Target sequence (a DUF1801 domain-containing protein from Bacteroidota, possibly one domain of it): MRNDTLFSTVEAYWAAQPSQTLPRLLELRAFILEVAPQAEERINYNIPAYALVPGGKRDQQILIAGYARHVGFYPSPAVISHFAQELAGYEQGKGSVQFSIQDALPRDLILRMVRYRMERLEKEGK

Starting minibinder, 64 residues: MTVSVSSRDFERLPKRLARRFRSKGYEVKAYPIPLRGNRYLFIFFLRDKKTGKNKRFVLRVRKR

The site on the target is mostly helical: Val10, Glu11, Trp14, Ala15 and Ala16 precede a loop of Gln17, Pro18 and Ser19, followed by helical Leu22, Pro23, Leu26 and Arg29. Glu41 lies on a strand. The binder faces this surface with its second, third and fourth strands.

All structures and binding outcomes here come from computation, not experiment. Each design is made from the best so far, called the baseline, and every edit is to the binder.

The first design is Asn38Gly/Arg56Lys. Asn38 sits in a loop with no steady target contact, while Arg56, on the fourth strand, hydrogen-bonds to the backbone of target Ala15 and Gln17. Computed against the starting design, the pair is positive for binding and becomes the baseline.

Lys56 keeps those hydrogen bonds, and Gly38 stays clear of the target. Elsewhere, binder Tyr31 gains packing on target Leu26, and binder Phe45 on target Pro18. Lysine's compact charged tip may suit the backbone carbonyls at the helix end, or glycine may ease the loop's turn; the effects cannot be separated.

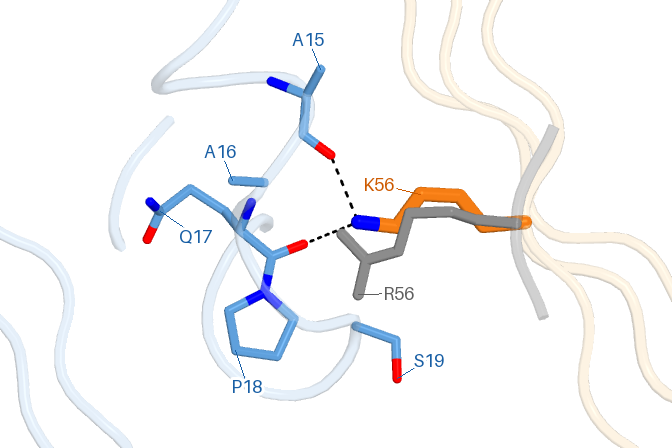
Arg56Lys beside target Ala15 through Ser19, with the old side chain gray, the new one orange and target residues blue. Dashes in these pictures mark polar contacts in a single prediction; only those that persist from model to model count as bonds in the text.

Pro32Met changes a second-strand residue that has no steady contact with the target. Scored against the baseline, this variant is predicted to bind better, and it is carried forward.

Met32 makes no steady contact either, and binder Leu41 loses its packing on target Glu11, so the contacts do not explain the gain. Proline lacks a backbone NH and often distorts sheets, so removing it may steady the strand that presents the binder's Tyr31 and Ile33.

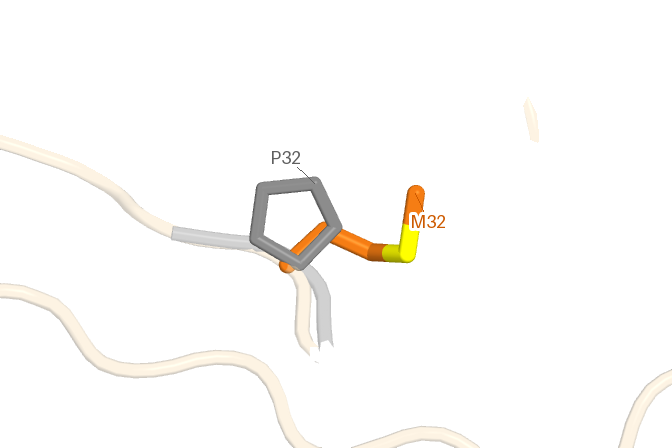
Pro32Met, with no target residue near enough to draw.

Leu41Ile/Lys56Leu alters the third-strand leucine, which now packs on target Trp14 and Ala15, and the lysine that bonds to the target's backbone. Put simply, the pair is expected to make this binder stick much less tightly, and the baseline stays.

The variant has no reliable bound structure. A leucine side chain cannot donate hydrogen bonds, and isoleucine branches closer to the backbone than Leu41 does, so lost bonding or altered packing could be responsible.

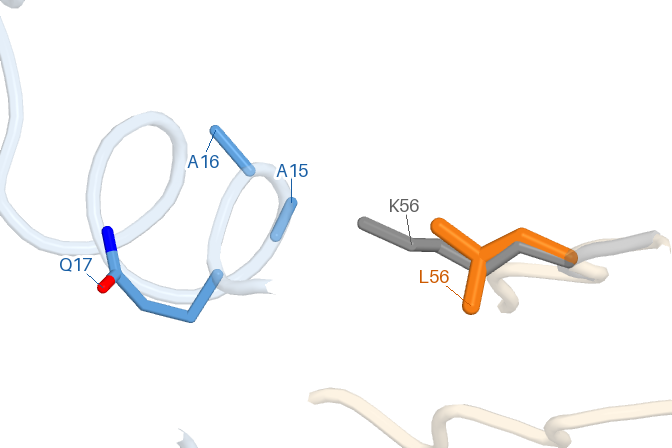
Lys56Leu laid onto the baseline's pose, near target Ala15, Ala16 and Gln17.

Next comes Glu11Pro/Pro14Phe/Pro34Ala/Phe45Tyr. The binder's Glu11 and Pro14 lie in its helix, without steady target contacts. Pro34, on the second strand, makes a backbone hydrogen bond to target Arg29, and Phe45, on the third, packs on target Pro18, Ser19 and Leu22. The computed outcome is positive for binding, and all four edits enter the baseline.

Tyr45 keeps the ring's packing and adds a hydrogen bond to the backbone of target Gln17. Ala34 retains the bond to Arg29, while the new helix residues stay out of the interface. Tyrosine's hydroxyl is a plausible source of the gain, since it offers the target's loop a polar partner without giving up the ring, but the other edits may contribute.

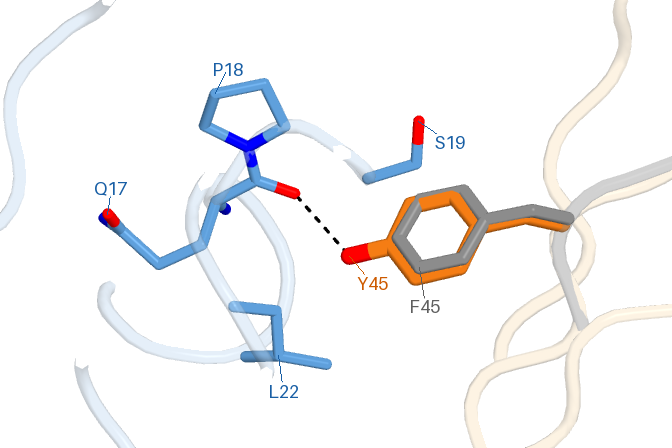
Phe45Tyr beside target Gln17, Pro18, Ser19 and Leu22.

Leu41Val/Tyr45Gln replaces the leucine on target Trp14 and Ala15 and the tyrosine lying against the target's loop and Leu22. Measured by computation against the baseline, its binding is judged far worse, and it is dropped.

No dependable placement on the target emerges. Valine has less reach than leucine, and glutamine can hydrogen-bond but offers no broad ring face, so both edits probably thin the nonpolar contact.

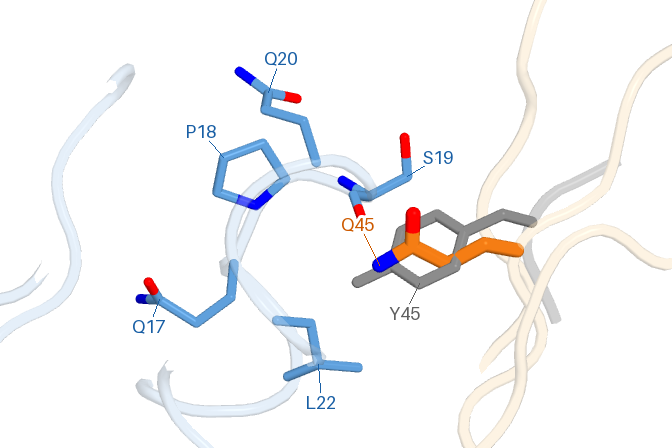
Tyr45Gln laid onto the baseline's pose, near target Gln17 through Gln20 and Leu22.

In Tyr31Phe/Arg39Leu/Tyr45Gln/Arg60Ile, the second-strand Tyr31 starts out packed on target Leu22, Pro23 and Leu26. Arg39, on the third strand, forms a salt bridge with target Glu11, which the fourth-strand Arg60 only grazes, and Tyr45 holds the target's loop. These edits are predicted to make the binder stick far less tightly, so the baseline stands.

The model cannot place this variant with confidence. Losing the positive charges near Glu11 and the ring at position 45 could each be costly, and no one edit can be blamed.

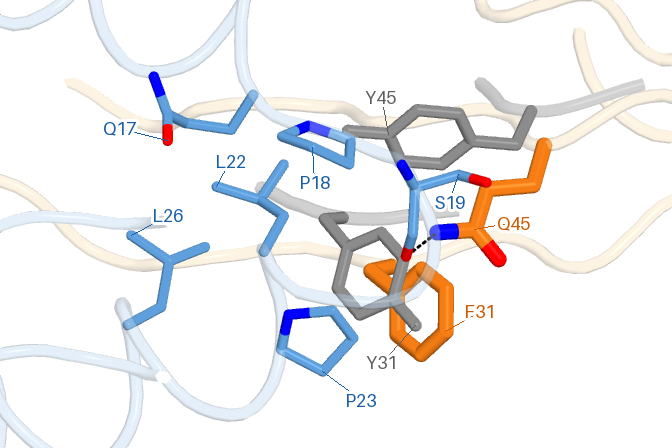
Tyr45Gln and Tyr31Phe with target Gln17, Pro18, Ser19, Leu22, Pro23 and Leu26.

Lys56Glu reverses the charge of the residue that bonds to the backbone of target Ala15 and Gln17. Computed against the baseline, it is strongly negative for binding and is not kept.

This edit alone is enough to leave the bound structure uncertain. The C-terminal end of a helix exposes carbonyl oxygens, which welcome a positive hydrogen-bond donor. Glutamate cannot donate to them and is probably repelled.

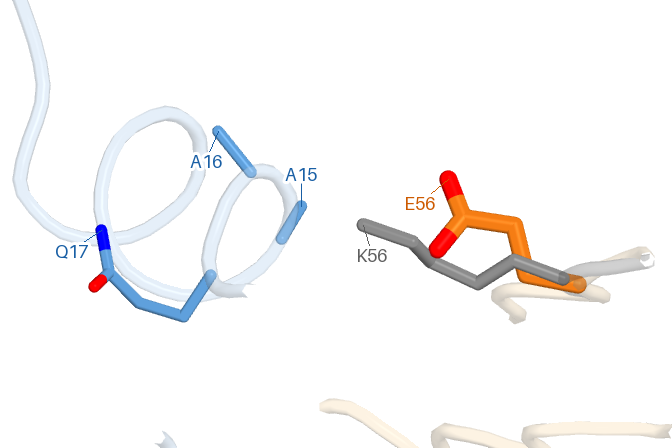
Lys56Glu laid onto the baseline's pose, near target Ala15, Ala16 and Gln17.

Pro11Ser/Tyr31Phe/Tyr45Phe/Lys56Arg changes a noncontacting helix residue, the tyrosine on target Leu22, Pro23 and Leu26, and the tyrosine and lysine that bond to the target's backbone around Gln17. When the variant is scored, its predicted binding is far worse, and the baseline is retained.

Phe31 loses target Leu26, and Phe45 loses both Pro18 and the bond to Gln17. Arg56 keeps lysine's bonds and adds one to the backbone of Ala16. Binder Leu41 and Val58 leave target Ala15, while Leu41 picks up Glu11 and binder Ile43 meets Trp14 and Ala15. The sheet seems to sit differently, and arginine's extra bond evidently does not compensate.

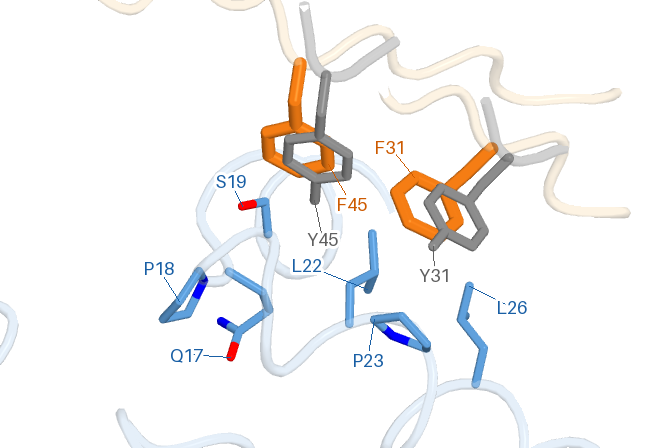
Tyr45Phe and Tyr31Phe with target Gln17, Pro18, Ser19, Leu22, Pro23 and Leu26.

Arg39Asn/Leu41Phe/Lys56His/Arg60Leu alters the salt bridge to target Glu11, the packing on Trp14 and Ala15, the bonds to the Ala15 and Gln17 backbone, and a glancing contact with Glu11. In short, it is expected to make the binder stick much less tightly, and it is set aside.

No trustworthy complex is predicted. Asparagine is neutral and histidine mostly so, and both are shorter than the residues they replace, which probably weakens the polar anchors. Phenylalanine may also crowd the target's helix.

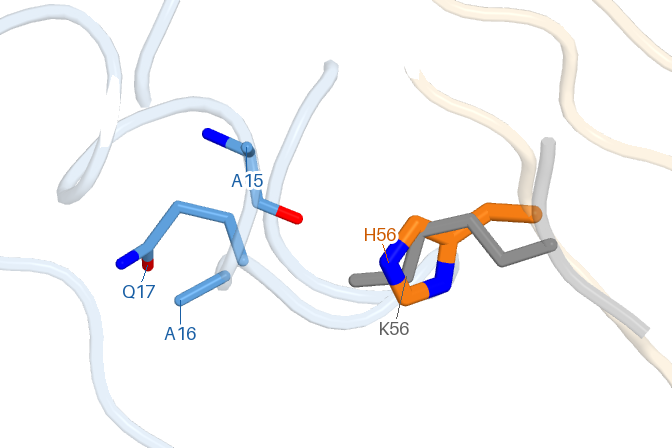
Lys56His laid onto the baseline's pose, near target Ala15, Ala16 and Gln17.

Lys15Arg edits a residue in the binder's helix that makes no steady target contact. The computed comparison is flat for binding, and the baseline keeps its lysine.

Arg15 also stays out of the interface. Exchanging one positive side chain for another here probably changes little that the target encounters.

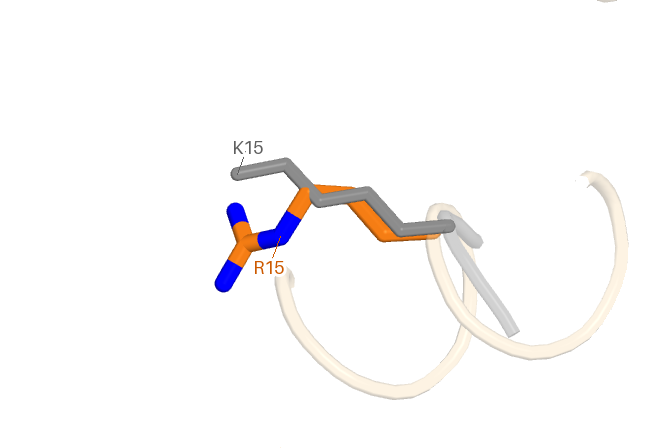
Lys15Arg, with no target residue near enough to draw.

Ser6Pro falls on the binder's first strand, where serine has no lasting contact with the target. Scored against the baseline, its predicted binding is about equivalent, and it is not adopted.

Pro6 gains no contact. Unlike position 32, this position seems indifferent to proline, perhaps because its strand does not carry the interface.

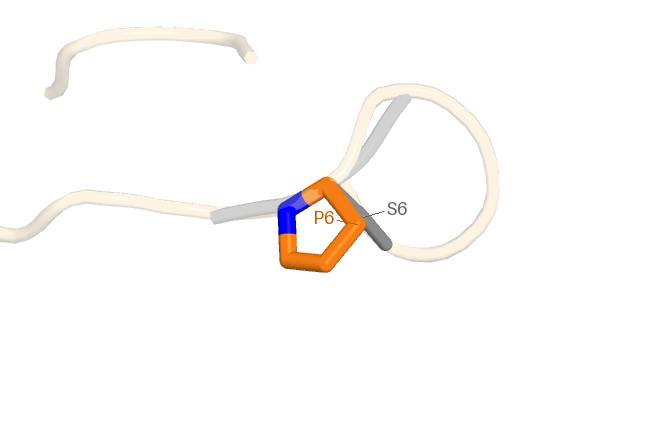
Ser6Pro, with no target residue in drawing range.

Ile33Val/Arg39Leu/Ile43Ala/Tyr45Asp spans the second and third strands. Ile33 packs on target Trp14 and Leu26, Arg39 pairs with Glu11, Ile43 now packs on Leu22, and Tyr45 lies against the loop. Together, the edits are predicted to loosen the binder's hold greatly, and none is carried forward.

The variant finds no convincing position on the target. Smaller side chains likely leave the hydrophobic patch poorly covered, while the salt bridge becomes impossible and aspartate brings negative charge toward the loop's backbone.

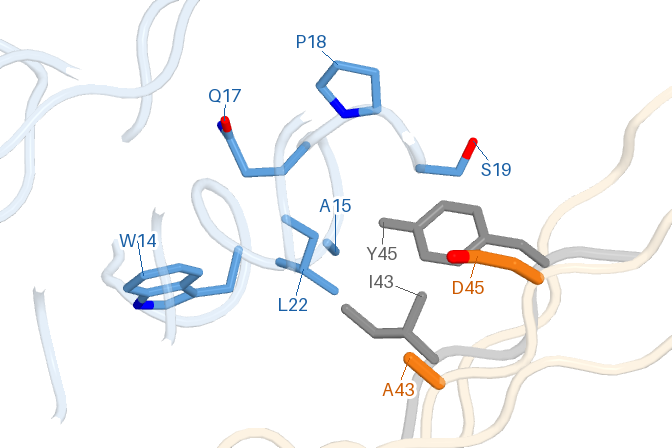
Tyr45Asp and Ile43Ala laid onto the baseline's pose, near target Trp14, Ala15, Gln17, Pro18, Ser19 and Leu22.

Phe44Tyr/Arg60Lys changes a third-strand residue with no steady target contact and the arginine that brushes target Glu11. The computed result is flat for binding, leaving the baseline unchanged.

Neither new side chain holds a steady contact, though binder Leu41 regains its packing on target Glu11. The light touch of Arg60 appears dispensable while Arg39 remains.

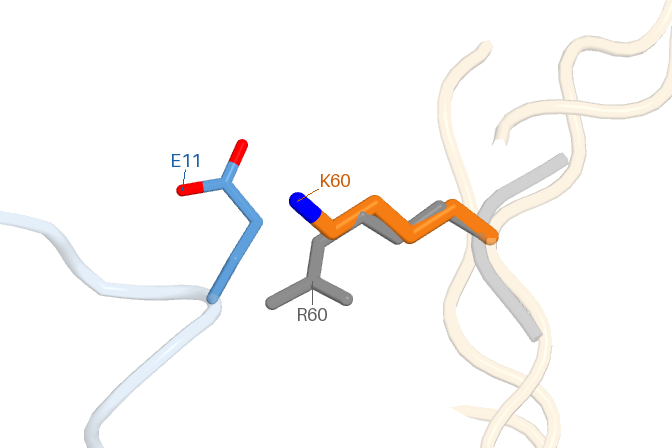
Arg60Lys beside target Glu11.

Arg39Asp/Lys56Tyr replaces both the partner of target Glu11 and the donor to the backbone of Ala15 and Gln17. Against the baseline, its modelled binding is judged far worse, and it is discarded.

The bound arrangement is again unresolved. Aspartate would face a like charge at Glu11, and tyrosine, though able to donate a hydrogen bond, lacks lysine's charge and flexibility. Either could account for the loss.

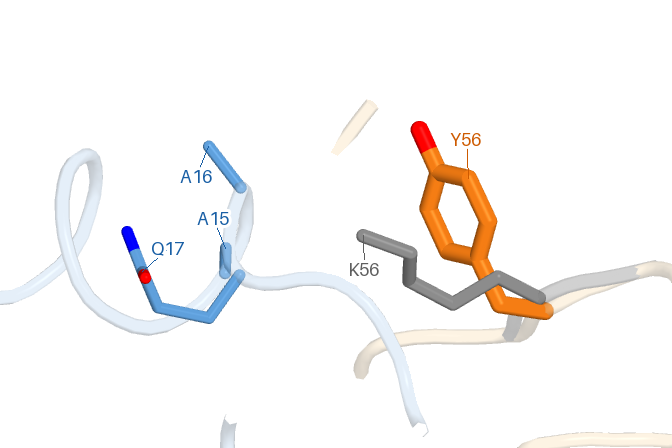
Lys56Tyr laid onto the baseline's pose, near target Ala15, Ala16 and Gln17.

Tyr31Phe/Ala34Pro edits the ring on target Leu22, Pro23 and Leu26 and the residue whose backbone bonds to Arg29. Put simply, the prediction is that this binder sticks much less tightly, so the baseline holds.

Pro34 keeps the bond to Arg29, but Phe31 again loses Leu26. Binder Lys56 loses its bond to target Gln17, binder Leu41 trades Ala15 for Glu11, and binder Ile43 gains Trp14. This resembles the shift seen earlier with Phe31, suggesting that the hydroxyl helps seat the sheet, although the restored proline may also matter.

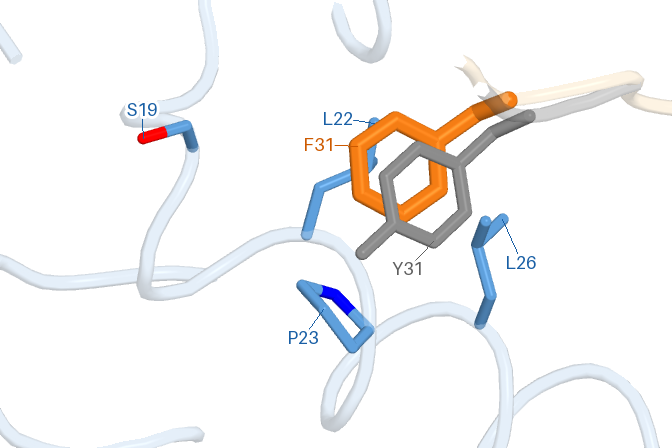
Tyr31Phe beside target Ser19, Leu22, Pro23 and Leu26.

Leu41Phe/Tyr45Arg/Lys56Arg/Arg60Lys changes the leucine on target Trp14 and Ala15, both residues bonding to the Gln17 backbone, and the arginine skimming Glu11. Computed against the baseline, it is strongly negative for binding and is not kept.

No well-defined complex results. Arg56 and Lys60 have each appeared in designs with a defined interface, so suspicion falls more on the added bulk at position 41 and the lost ring at 45.

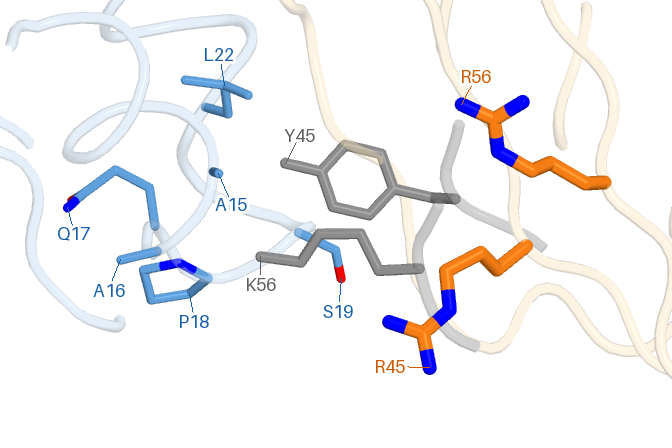
Tyr45Arg and Lys56Arg near target Ala15 through Ser19 and Leu22.

The best design overall is the fourth, carrying Glu11Pro/Pro14Phe/Pro32Met/Pro34Ala/Asn38Gly/Phe45Tyr/Arg56Lys. It is predicted to bind far better than the starting design, with a confidently modelled interface.

Final sequence: MTVSVSSRDFPRLFKRLARRFRSKGYEVKAYMIALRGGRYLFIFYLRDKKTGKNKKFVLRVRKR

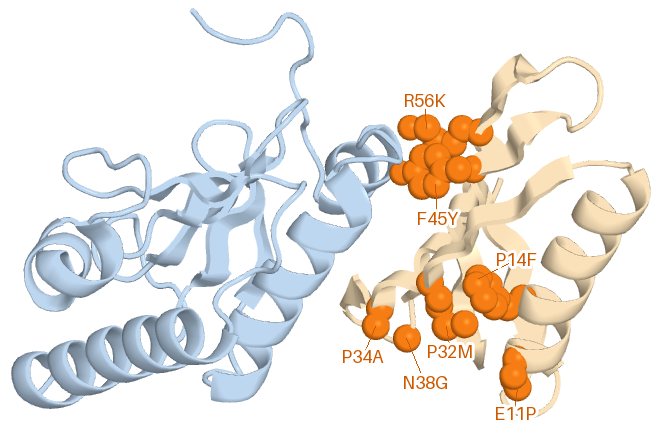
The whole final complex, with the target pale blue, the binder pale orange and side chains that differ from the start as orange spheres.

For this target, the predictions favor a sheet with a hydrophobic center and polar anchors around it. Binder Ile33, Leu41, Ile43 and Val58 cover target Trp14, Ala15, Leu22 and Leu26, and Leu35 packs on Glu11. Tyrosine is favored at binder position 31, against target Leu22, Pro23 and Leu26, and at 45, where it packs on the loop and bonds to the Gln17 backbone. Position 56 calls for a long, positive donor to the target's backbone, with lysine in the best design. Binder Arg39 pairs with target Glu11, and the backbone at binder position 34 bonds to Arg29.

The predictions argue against proline at binder position 32 and glutamate at 56, both tested alone. Less directly, since the edits came in groups, they disfavor removing the charge at 39 or 56, reshaping Leu41, shrinking the isoleucines and replacing either interface tyrosine. The edits tried at binder positions 6, 15, 44 and 60 make little predicted difference.